# Gripping a Proline Loop: A Nanobody Against a Phage Tail Assembly Protein

The target is a phage tail assembly protein from Nevskia sp., and the chemical problem is its mixed surface. An exposed loop runs from Phe62 through Asn63, Gly64 and Pro65 to Phe66 and Thr67, offering greasy and polar surface side by side. Around it lie charged residues, among them Glu38 and Arg54, while Ile14 and Ser15 sit off to one side. A binder must cover the greasy parts without leaving the polar groups unsatisfied.

Target sequence: MKTITGTLRDGITISGKTHLEFELREPTTDDLFEAEDEAGTDTPLKFNGAVIARTLVRCGTFNGPFTFQMIRKLTRRDYVTLSNAMKEAEKLGEG

The binder is a nanobody, a single antibody domain that reaches its target mainly through three loops, CDR1, CDR2 and CDR3. It is numbered straight along the chain, not by an antibody scheme.

Starting binder sequence: QVQLVESGGALVQPGGSLRLSCAASGFTSDDSVMRWYRQAPGKEREWVAGMTFKGGFTSYEDSVKGRFTISRDDARNTVYLQMNSLKPEDTAVYYCNVLDDEDYWGQGTQVTVSS

Computed backbone of the complex, before any changes:
């Protein structure tokens, strides 16, 4: 499975530790269906966030699973970084 | 506040199966994540599997994917780790963990895979 890696500016804080370096995999159709079940498709920001949570492989030393609440706590800039990484992963999966 | 009690560790032969249980109490948030870790002699504790309490989203370390299954009963008081196709390298003390603002750990249960 191909992944996209990168670094968050502000990071995800889990148990008092801030994690910056992420690895995110290409979404599967199951990830999309599960995100629809969780968030629906009428709220694109929440839906996209639910897909990001399912596709993050790790961040720093945290191996997942990531919760939607962890995504909700991202700065806007970091959310955009992850959203763009996910779009690149989807783009790599075309073909 | 969160209290965790593991059980089910045993001696099994290679290729065998075992189910670990973790009774959890004091849970206060739907944002909690249940995880299993293991620590083999002379090695650092490593993550094995995890499940979100809300939604039941699961994730697995690569070496156990397809062999181990994390699950939860409908009462949500007990979390399981079903371990199939056990190998000698799975020998370790297995720990239940709950991440709910803080990390909470159980006492561990010994799994030994040996002929």
């Amino acid at each position: 499975m191909k992944t996209i890696t990168g670094t968050l500016r502000d990071g995800i804080t889990i148990s008092g530790k801030t994690h910056l370096e992420f690895e995110l995999r290409e979404p599967t159709t199951d990830d999309l269906f599960e995100a629809e079940d969780e968030a629906g498709t009428d709220t694109p920001l929440k839906f996209n966030g639910a897909v990001i949570a399912r596709t993050l492989v790790r961040c720093g030393t945290f191996n997942g699973p990531f919760t939607f609440q962890m995504i909700r706590k991202l700065t806007r800039r970091d959310y955009v970084t992850l959203s763009n990484a996910m779009k690149e992963a989807e783009k790599l999966g075309e073909g | 506040q969160v209290q965790l009690v593991e059980s089910g560790g045993a001696l099994v032969q290679p290729g065998g199966s075992l189910r670990l249980s973790c009774a959890a109490s004091g849970f206060t948030s739907d944002d909690s994540v249940m995880r299993w870790y293991r620590q083999a002699p002379g090695k650092e504790r490593e993550w094995v599997a995890g499940m979100t309490f809300k939604g039941g989203f699961t994730s697995y370390e690569d070496s156990v994917k397809g062999r181990f299954t994390i699950s939860r009963d409908d009462a949500r008081n007990t979390v399981y780790l079903q371990m199939n196709s056990l190998k000698p390298e799975d020998t370790a003390v297995y720990y239940c963990n709950v991440l709910d603002d803080e990390d909470y750990w159980g006492q561990g249960t010994q799994v030994t895979v040996s002929s």

In the starting design's modelled complex, the binder's Val33, Thr52, Phe57 and Ser59 all touched the target's Pro65, and Phe57 also lay against Arg54. Trp47 met Asn63, and Asp31 met Gln69. In CDR3, Leu99 sat against Ile14 and Phe62, while Asp103 hydrogen-bonded to Ser15. No laboratory measurement lies behind what follows: the structures and the changes in binding were all computed.

## 1. Phe57 to Tyr and Ser59 to Lys

Both edits fell in CDR2, over the target's Pro65. Entry for this double variant: predicted to be an improved binder, and so the new best design so far. Tyr57 kept Phe57's contacts with Arg54 and Pro65 and added a hydrogen bond to Arg54's backbone. Ser59 had only touched Pro65; Lys59 also reached Gly64 and hydrogen-bonded to the backbones of Val57 and Asn63. The longer, polar-tipped lysine probably helped, but the edits came together, so neither can take the credit.

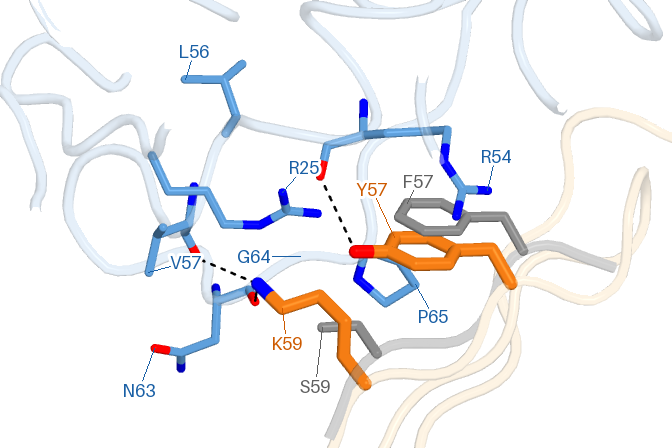
Close-up of Phe57 to Tyr and Ser59 to Lys, with the old side chains gray, the new ones orange and target residues including Arg54, Val57, Asn63 and Pro65 blue. Here and below, any dashes link polar atoms that lie close in one sampled model; only those that persist from model to model count as bonds in the text.

## 2. Tyr57 to Phe and Asp101 to Lys

The first edit returned CDR2 position 57 to its original residue; the second reversed a charge in CDR3. With both swapped in, the binder ended up stronger by prediction, and this pair was carried forward. Phe57 kept its contacts with the target's Arg54 and Pro65 but lost the hydrogen bond. Asp101 had formed a salt bridge with the target's Lys73, whereas Lys101 made only a marginal contact with Ser15. On paper that is a net loss of polar contacts, so the contacts don't explain the gain.

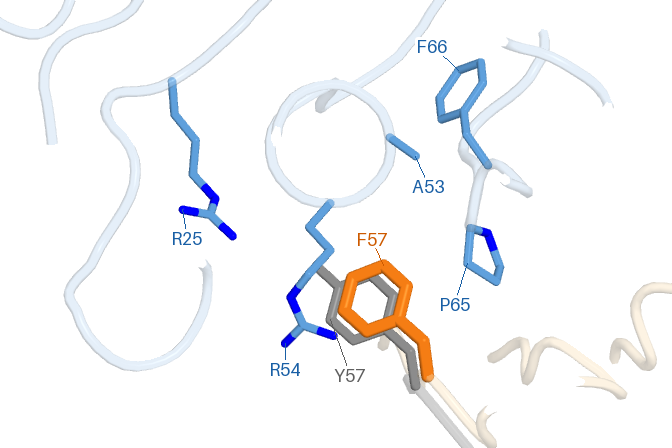
Close-up of Tyr57 to Phe, with target residues including Arg54 and Pro65.

## 3. Gly55 to Asn

This single edit sat in CDR2. When Asn55 was put into the binder, predicted affinity for the target rose, making this the best design so far. Gly55, which has no side chain, had made no lasting contact with the target. Asn55 formed a hydrogen bond to Glu38. The likely reason is simple: a polar side chain now answered a charged target residue that had been left without a partner at this position.

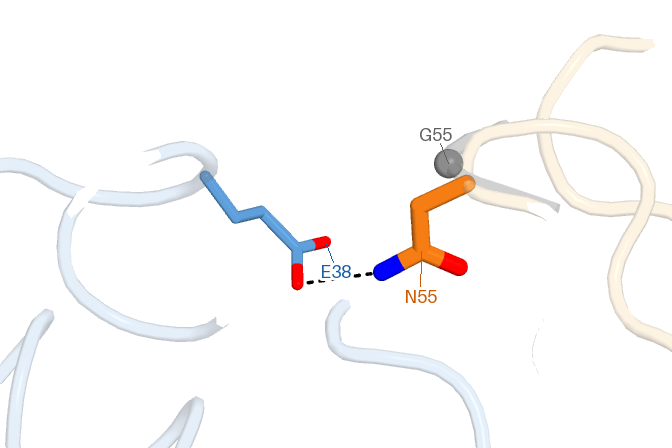
Close-up of Gly55 to Asn, with the target's Glu38.

## 4. Phe57 to Val and Lys59 to Gln

Both edits were in CDR2. Following them, the binder was expected to bind the target less tightly, so the best design so far stayed as it was. Phe57 had lain against Arg54 and Pro65; Val57 only grazed them. Gln59 still touched Pro65 but lost both of Lys59's hydrogen bonds to the backbones of Val57 and Asn63. Valine's smaller, non-aromatic side chain probably covered less surface, though the data can't separate that from the lost hydrogen bonds.

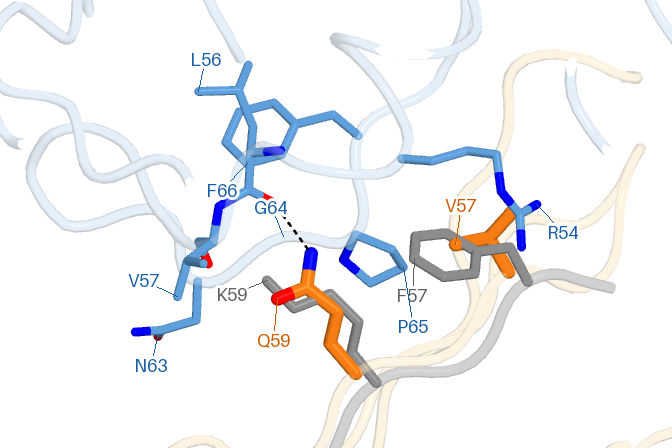
Close-up of Phe57 to Val and Lys59 to Gln, with target residues including Arg54, Val57, Asn63 and Pro65.

## 5. Asn55 to Lys and Asp103 to Tyr

One edit was in CDR2, the other in CDR3. Entry for this variant: a much impaired binder by prediction, and it was set aside. Lys55 rested against the target's Glu38 in place of Asn55's hydrogen bond. Tyr103 touched Ser15 but no longer hydrogen-bonded to it as Asp103 had. The binder's own Arg35 picked up a contact with Phe62, which evidently did not compensate. Two polar links were lost at once, a plausible reason for the drop, with the blame unassigned.

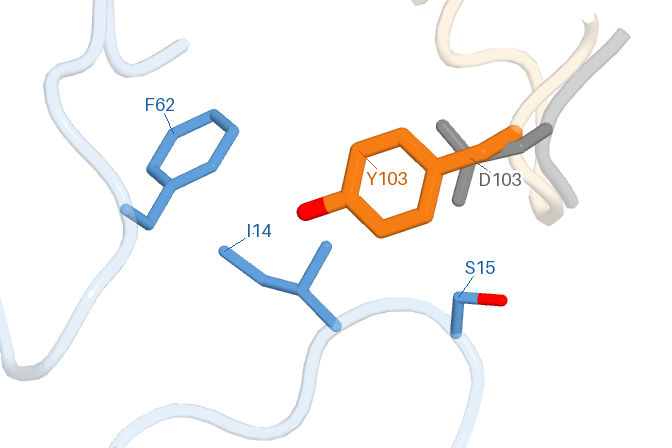
Close-up of Asp103 to Tyr, with the target's Ile14, Ser15 and Phe62.

## 6. Val33 to Ile

This CDR1 position faces the target's Pro65. With Ile33 swapped in, the binder ended up binding about as well as the best design so far, according to the prediction, and the edit was not carried forward. Val33 had touched Pro65; Ile33 did the same and also reached Thr67. Isoleucine is only slightly larger and just as greasy, so a near-neutral result fits the chemistry.

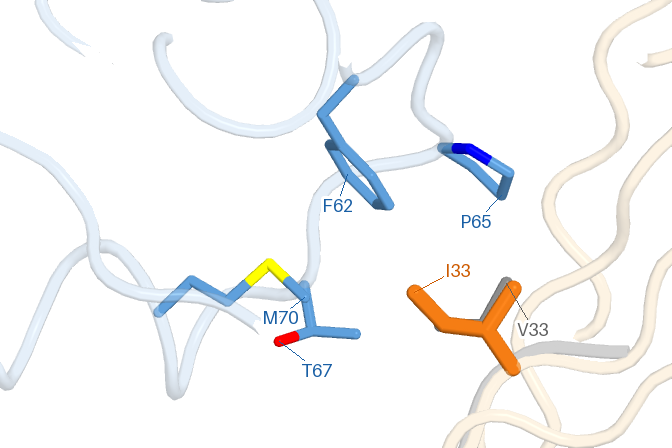
Close-up of Val33 to Ile, with the target's Phe62, Pro65, Thr67 and Met70.

## 7. Leu99 to Ile and Asp103 to Ser

Both edits were in CDR3. When they were put into the binder, predicted affinity for the target fell sharply, and the previous best was kept. Ile99 held the same contacts as Leu99, against Ile14 and Phe62. At position 103, Asp had hydrogen-bonded to Ser15, while Ser103 hardly reached it. The shorter, uncharged serine may be the weak point, but the isoleucine came with it and was never tested alone.

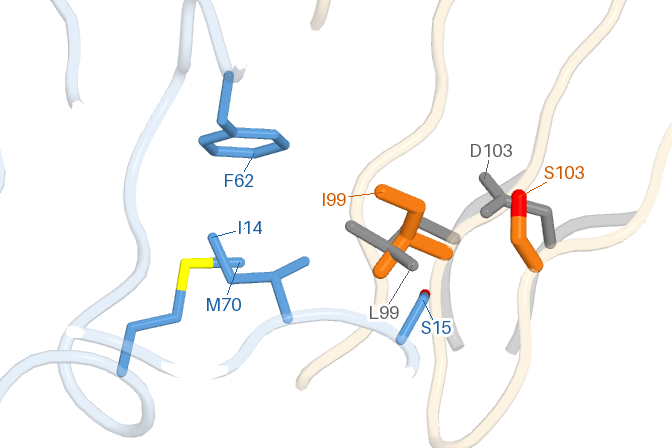
Close-up of Leu99 to Ile and Asp103 to Ser, with the target's Ile14, Ser15, Phe62 and Met70.

## 8. Asp31 to Leu and Lys59 to His

One edit was in CDR1, the other in CDR2. Following them, the binder was predicted to bind the target far less tightly, and the change was dropped. Leu31 still touched Gln69, as Asp31 had. His59 kept a hydrogen bond to Asn63's backbone, but its link to Val57 became simple contact. Those are modest changes for so large a drop, so the contacts explain it only in part; the lost charge at position 31 may also have mattered.

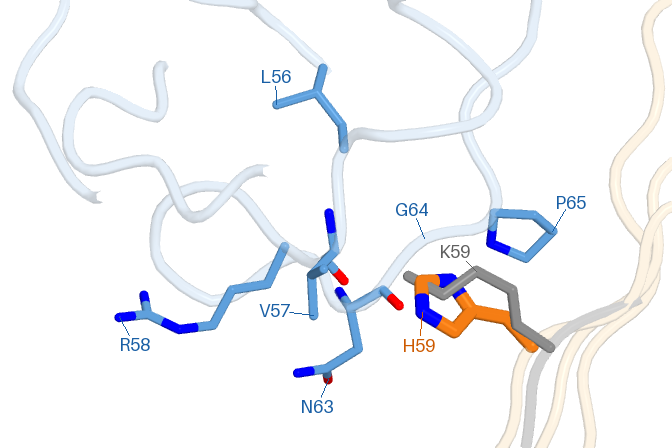
Close-up of Lys59 to His, with target residues including Val57, Asn63 and Pro65.

## 9. Asp31 to Val and Leu99 to Tyr

These edits touched CDR1 and CDR3. Entry for this variant: a severely impaired binder by prediction, leaving the best design so far in place. Asp31 had met the target's Gln69, and Leu99 had met Ile14 and Phe62. For the variant, the modelling could not settle on a trustworthy placement, so its new contacts are unknown. One possible reason is that tyrosine was too bulky for the space leucine had filled.

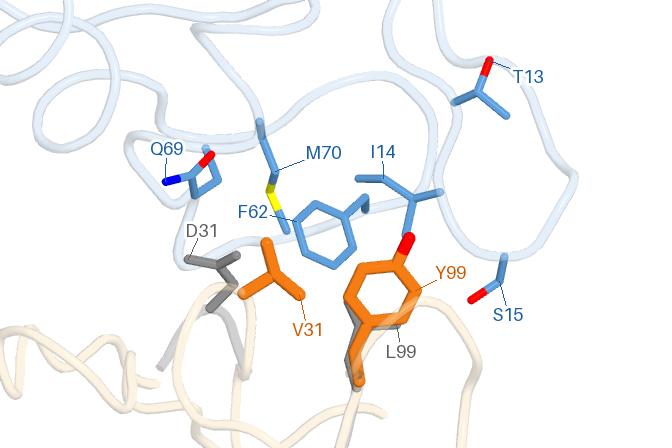
Close-up of Asp31 to Val and Leu99 to Tyr, with target residues including Ile14, Phe62 and Gln69.

## 10. Asp31 to Gln and Thr52 to Gln

The first edit was in CDR1, the second in CDR2. With both swapped in, the binder ended up much weaker in the prediction, and neither was kept. Gln31 still lay against the target's Gln69. Gln52 kept Thr52's contact with Pro65, added one with Thr67 and hydrogen-bonded to Phe66's backbone. The binder's Arg35 also gained a contact with Phe62. The interface looks richer, so the contacts don't explain the loss.

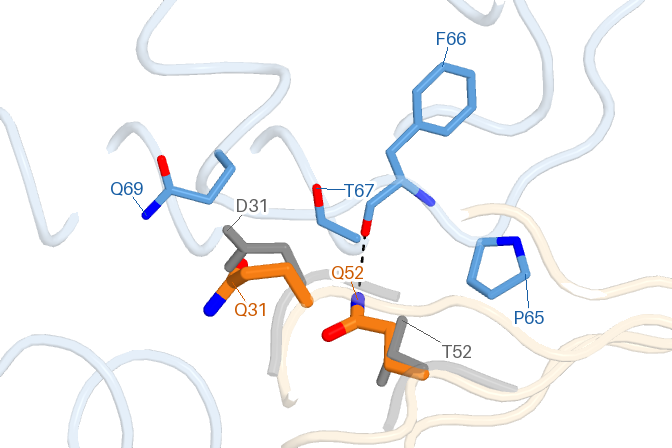
Close-up of Asp31 to Gln and Thr52 to Gln, with the target's Pro65, Phe66, Thr67 and Gln69.

## 11. Leu99 to Lys and Asp103 to Gly

Both edits were in CDR3. When they were put into the binder, its predicted affinity for the target dropped steeply, and the best design so far stood. Leu99 had covered Ile14 and Phe62, and Asp103 had hydrogen-bonded to Ser15. Neither replacement kept a lasting contact, and the whole binder was modelled in a different position. A charged lysine is a poor match for a greasy patch, and glycine has no side chain to offer Ser15.

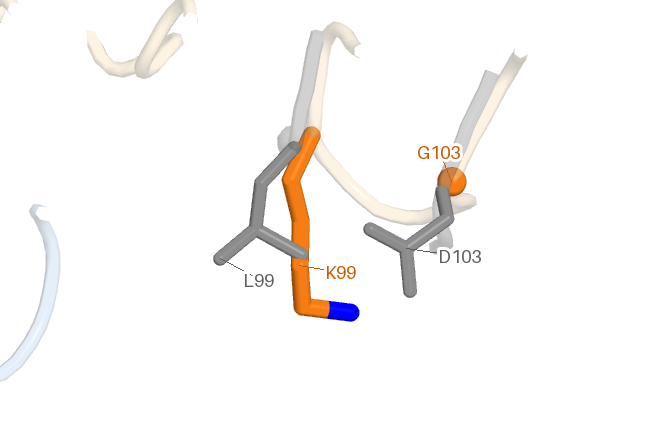
Close-up of Leu99 to Lys and Asp103 to Gly, with the old binder laid onto the new pose and no target residue close enough to be drawn.

## 12. Gly50 to Asp and Glu102 to Arg

Gly50 opens CDR2 and Glu102 is in CDR3. Following these edits, the binder was expected to bind the target far less tightly, and they were not carried forward. Before the change, both residues were peripheral: Gly50 only brushed Pro65, and Glu102 only brushed Ser15. No reliable placement emerged for the variant. Adding a charged side chain where there had been none, close to Pro65, may have caused crowding, but the arginine came along too.

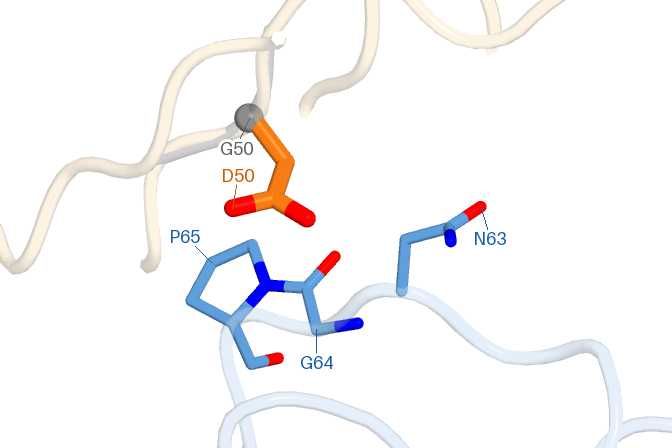
Close-up of Gly50 to Asp, with the variant laid onto the earlier design's pose and the target's Asn63, Gly64 and Pro65.

## 13. Phe57 to Pro

This edit stood alone in CDR2. Entry for the Pro57 variant: a drastically impaired binder by prediction, so Phe57 stayed. Phe57 had lain against the target's Arg54 and Pro65; with proline, the model gave no dependable pose. Proline is smaller, lacks the aromatic ring and stiffens the chain, any of which could account for the loss. With nothing else changed, the predicted drop belongs to this position.

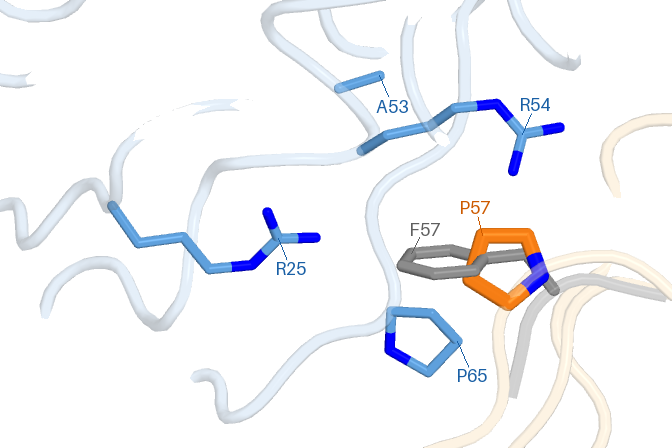
Close-up of Phe57 to Pro, with the target's Arg25, Ala53, Arg54 and Pro65.

## 14. Phe57 to Met and Lys59 to Leu

Both edits were in CDR2. With them swapped in, the binder ended up far weaker by prediction, and the best design so far was unchanged. Phe57 had covered Arg54 and Pro65, while Lys59 had hydrogen-bonded to the backbones of Val57 and Asn63. The variant's placement was too uncertain to read contacts from. Still, leucine's side chain cannot form hydrogen bonds, so Lys59's links had no replacement there.

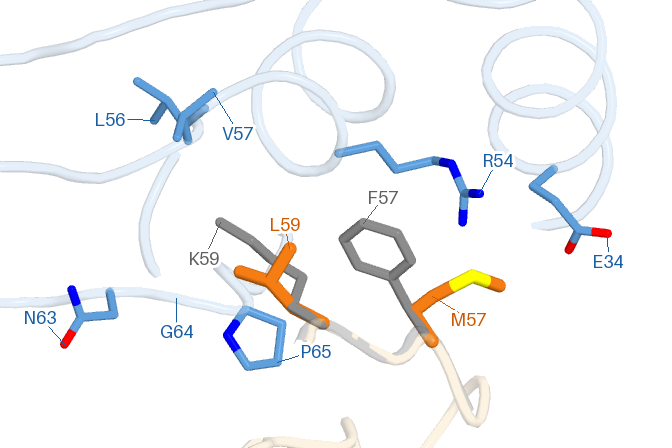
Close-up of Phe57 to Met and Lys59 to Leu, with the variant laid onto the earlier design's pose and target residues including Arg54, Val57, Asn63 and Pro65.

## 15. Phe57 to Leu and Leu99 to Phe

These edits paired a CDR2 position with a CDR3 one, trading an aromatic for an aliphatic side chain and the reverse. When both were put into the binder, predicted affinity for the target fell heavily, and they were discarded. Phe57 had met Arg54 and Pro65; Leu99 had met Ile14 and Phe62. The variant's pose could not be trusted. Total greasiness barely changed, which suggests that shape at each position matters too.

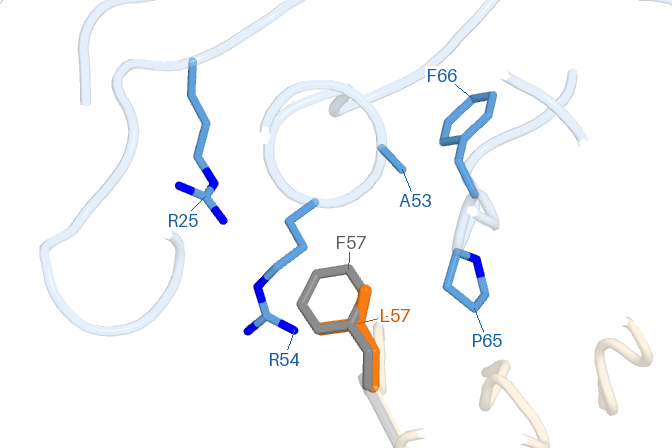
Close-up of Phe57 to Leu, with target residues including Arg54 and Pro65.

## 16. Val33 to Phe

This was a single edit in CDR1. Following it, the binder was predicted to bind the target much less tightly, and Val33 remained. Phe33 left Pro65 for Ile14, Ser15, Phe62 and Met70, and the binder shifted. Asp31 left Gln69, its backbone now hydrogen-bonding to Ser15, and Lys59 gained contacts with Asn63 and Gly64. But Asn55 lost its hydrogen bond to Glu38, and Phe57 lost Arg54. The larger ring probably could not fit without displacing its neighbors.

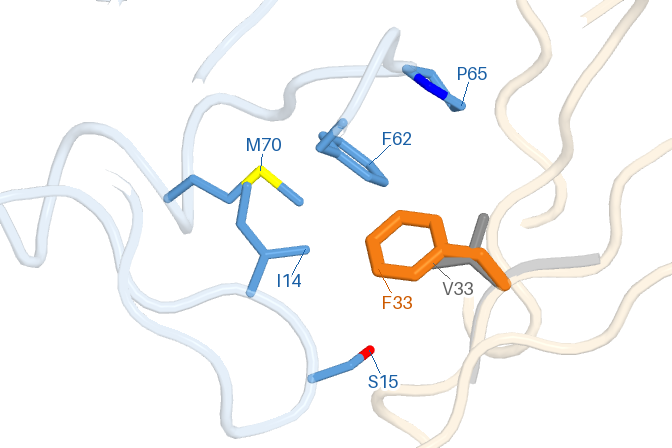
Close-up of Val33 to Phe, with the old binder laid onto the new pose and the target's Ile14, Ser15, Phe62, Pro65 and Met70.

## 17. Thr52 to Met and Asn55 to His

Both edits were in CDR2. Entry for this variant: a badly impaired binder by prediction, and it was not adopted. Thr52 had touched the target's Pro65, and Asn55 had hydrogen-bonded to Glu38. No firm pose came back, so the fate of either contact is unknown. Methionine is longer and greasier than threonine and may have crowded the loop, but the histidine could equally be at fault.

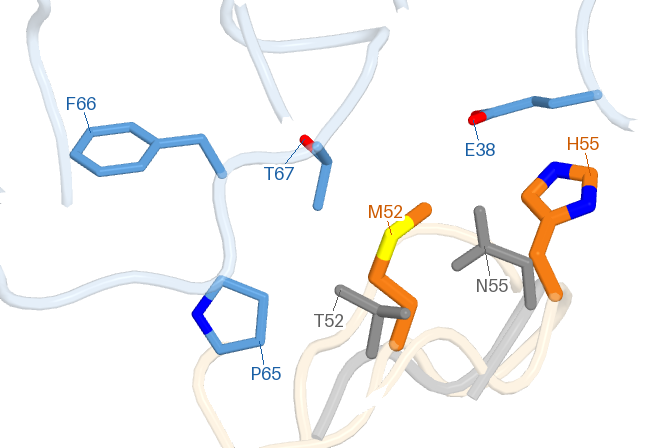
Close-up of Thr52 to Met and Asn55 to His, with the target's Glu38, Pro65, Phe66 and Thr67.

## The design that came out on top

The overall best was the design from the third round. It differs from the start by Gly55 to Asn, Ser59 to Lys and Asp101 to Lys, with Phe57 back in its original form. It was predicted to bind far better than the starting design, with moderate confidence in the modelled interface.

Final binder sequence: QVQLVESGGALVQPGGSLRLSCAASGFTSDDSVMRWYRQAPGKEREWVAGMTFKNGFTKYEDSVKGRFTISRDDARNTVYLQMNSLKPEDTAVYYCNVLDKEDYWGQGTQVTVSS

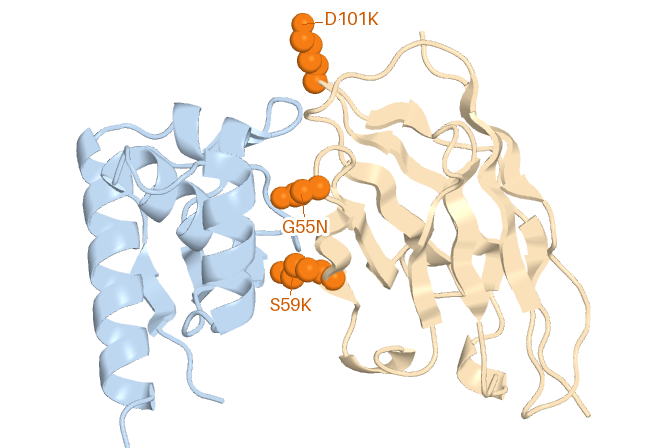
The whole final complex, with the target pale blue, the binder pale orange and the side chains that differ from the start shown as orange spheres.

## What this target wants from a binder

The predictions favor a snug, mostly greasy grip on Pro65, ringed by a few well-placed polar contacts. At position 57, a flat aromatic side chain suits Pro65 and Arg54. Proline alone was predicted to do great harm, and valine, methionine and leucine all fared poorly in company. Tyrosine appeared in an improved pair, so it isn't ruled out. Position 33 wants a small, greasy residue: valine and isoleucine came out even, while phenylalanine shifted the whole binder.

Polar reach matters around that core. Asn55, facing Glu38, has the clearest support, since it was tested alone against glycine. Lysine at 59 is favored for its links to the backbones of Val57 and Asn63; glutamine, histidine and leucine all fell short, though always alongside another edit. Lys101 also belongs to the best design, but its contacts give no clear reason.

The rest is more tentative, because every test came in a pair. Leu99 looks well matched to Ile14 and Phe62, and Asp103 to Ser15, as no replacement at either position came with a predicted gain. The same holds for Asp31 near Gln69 and Thr52 against Pro65. What to avoid, then, is bulk at position 33, proline at 57 and, more cautiously, giving up the polar partners of Glu38 and Ser15. A longer list of contacts is no guarantee either: the glutamine pair at 31 and 52 gained several and was still predicted to bind far worse.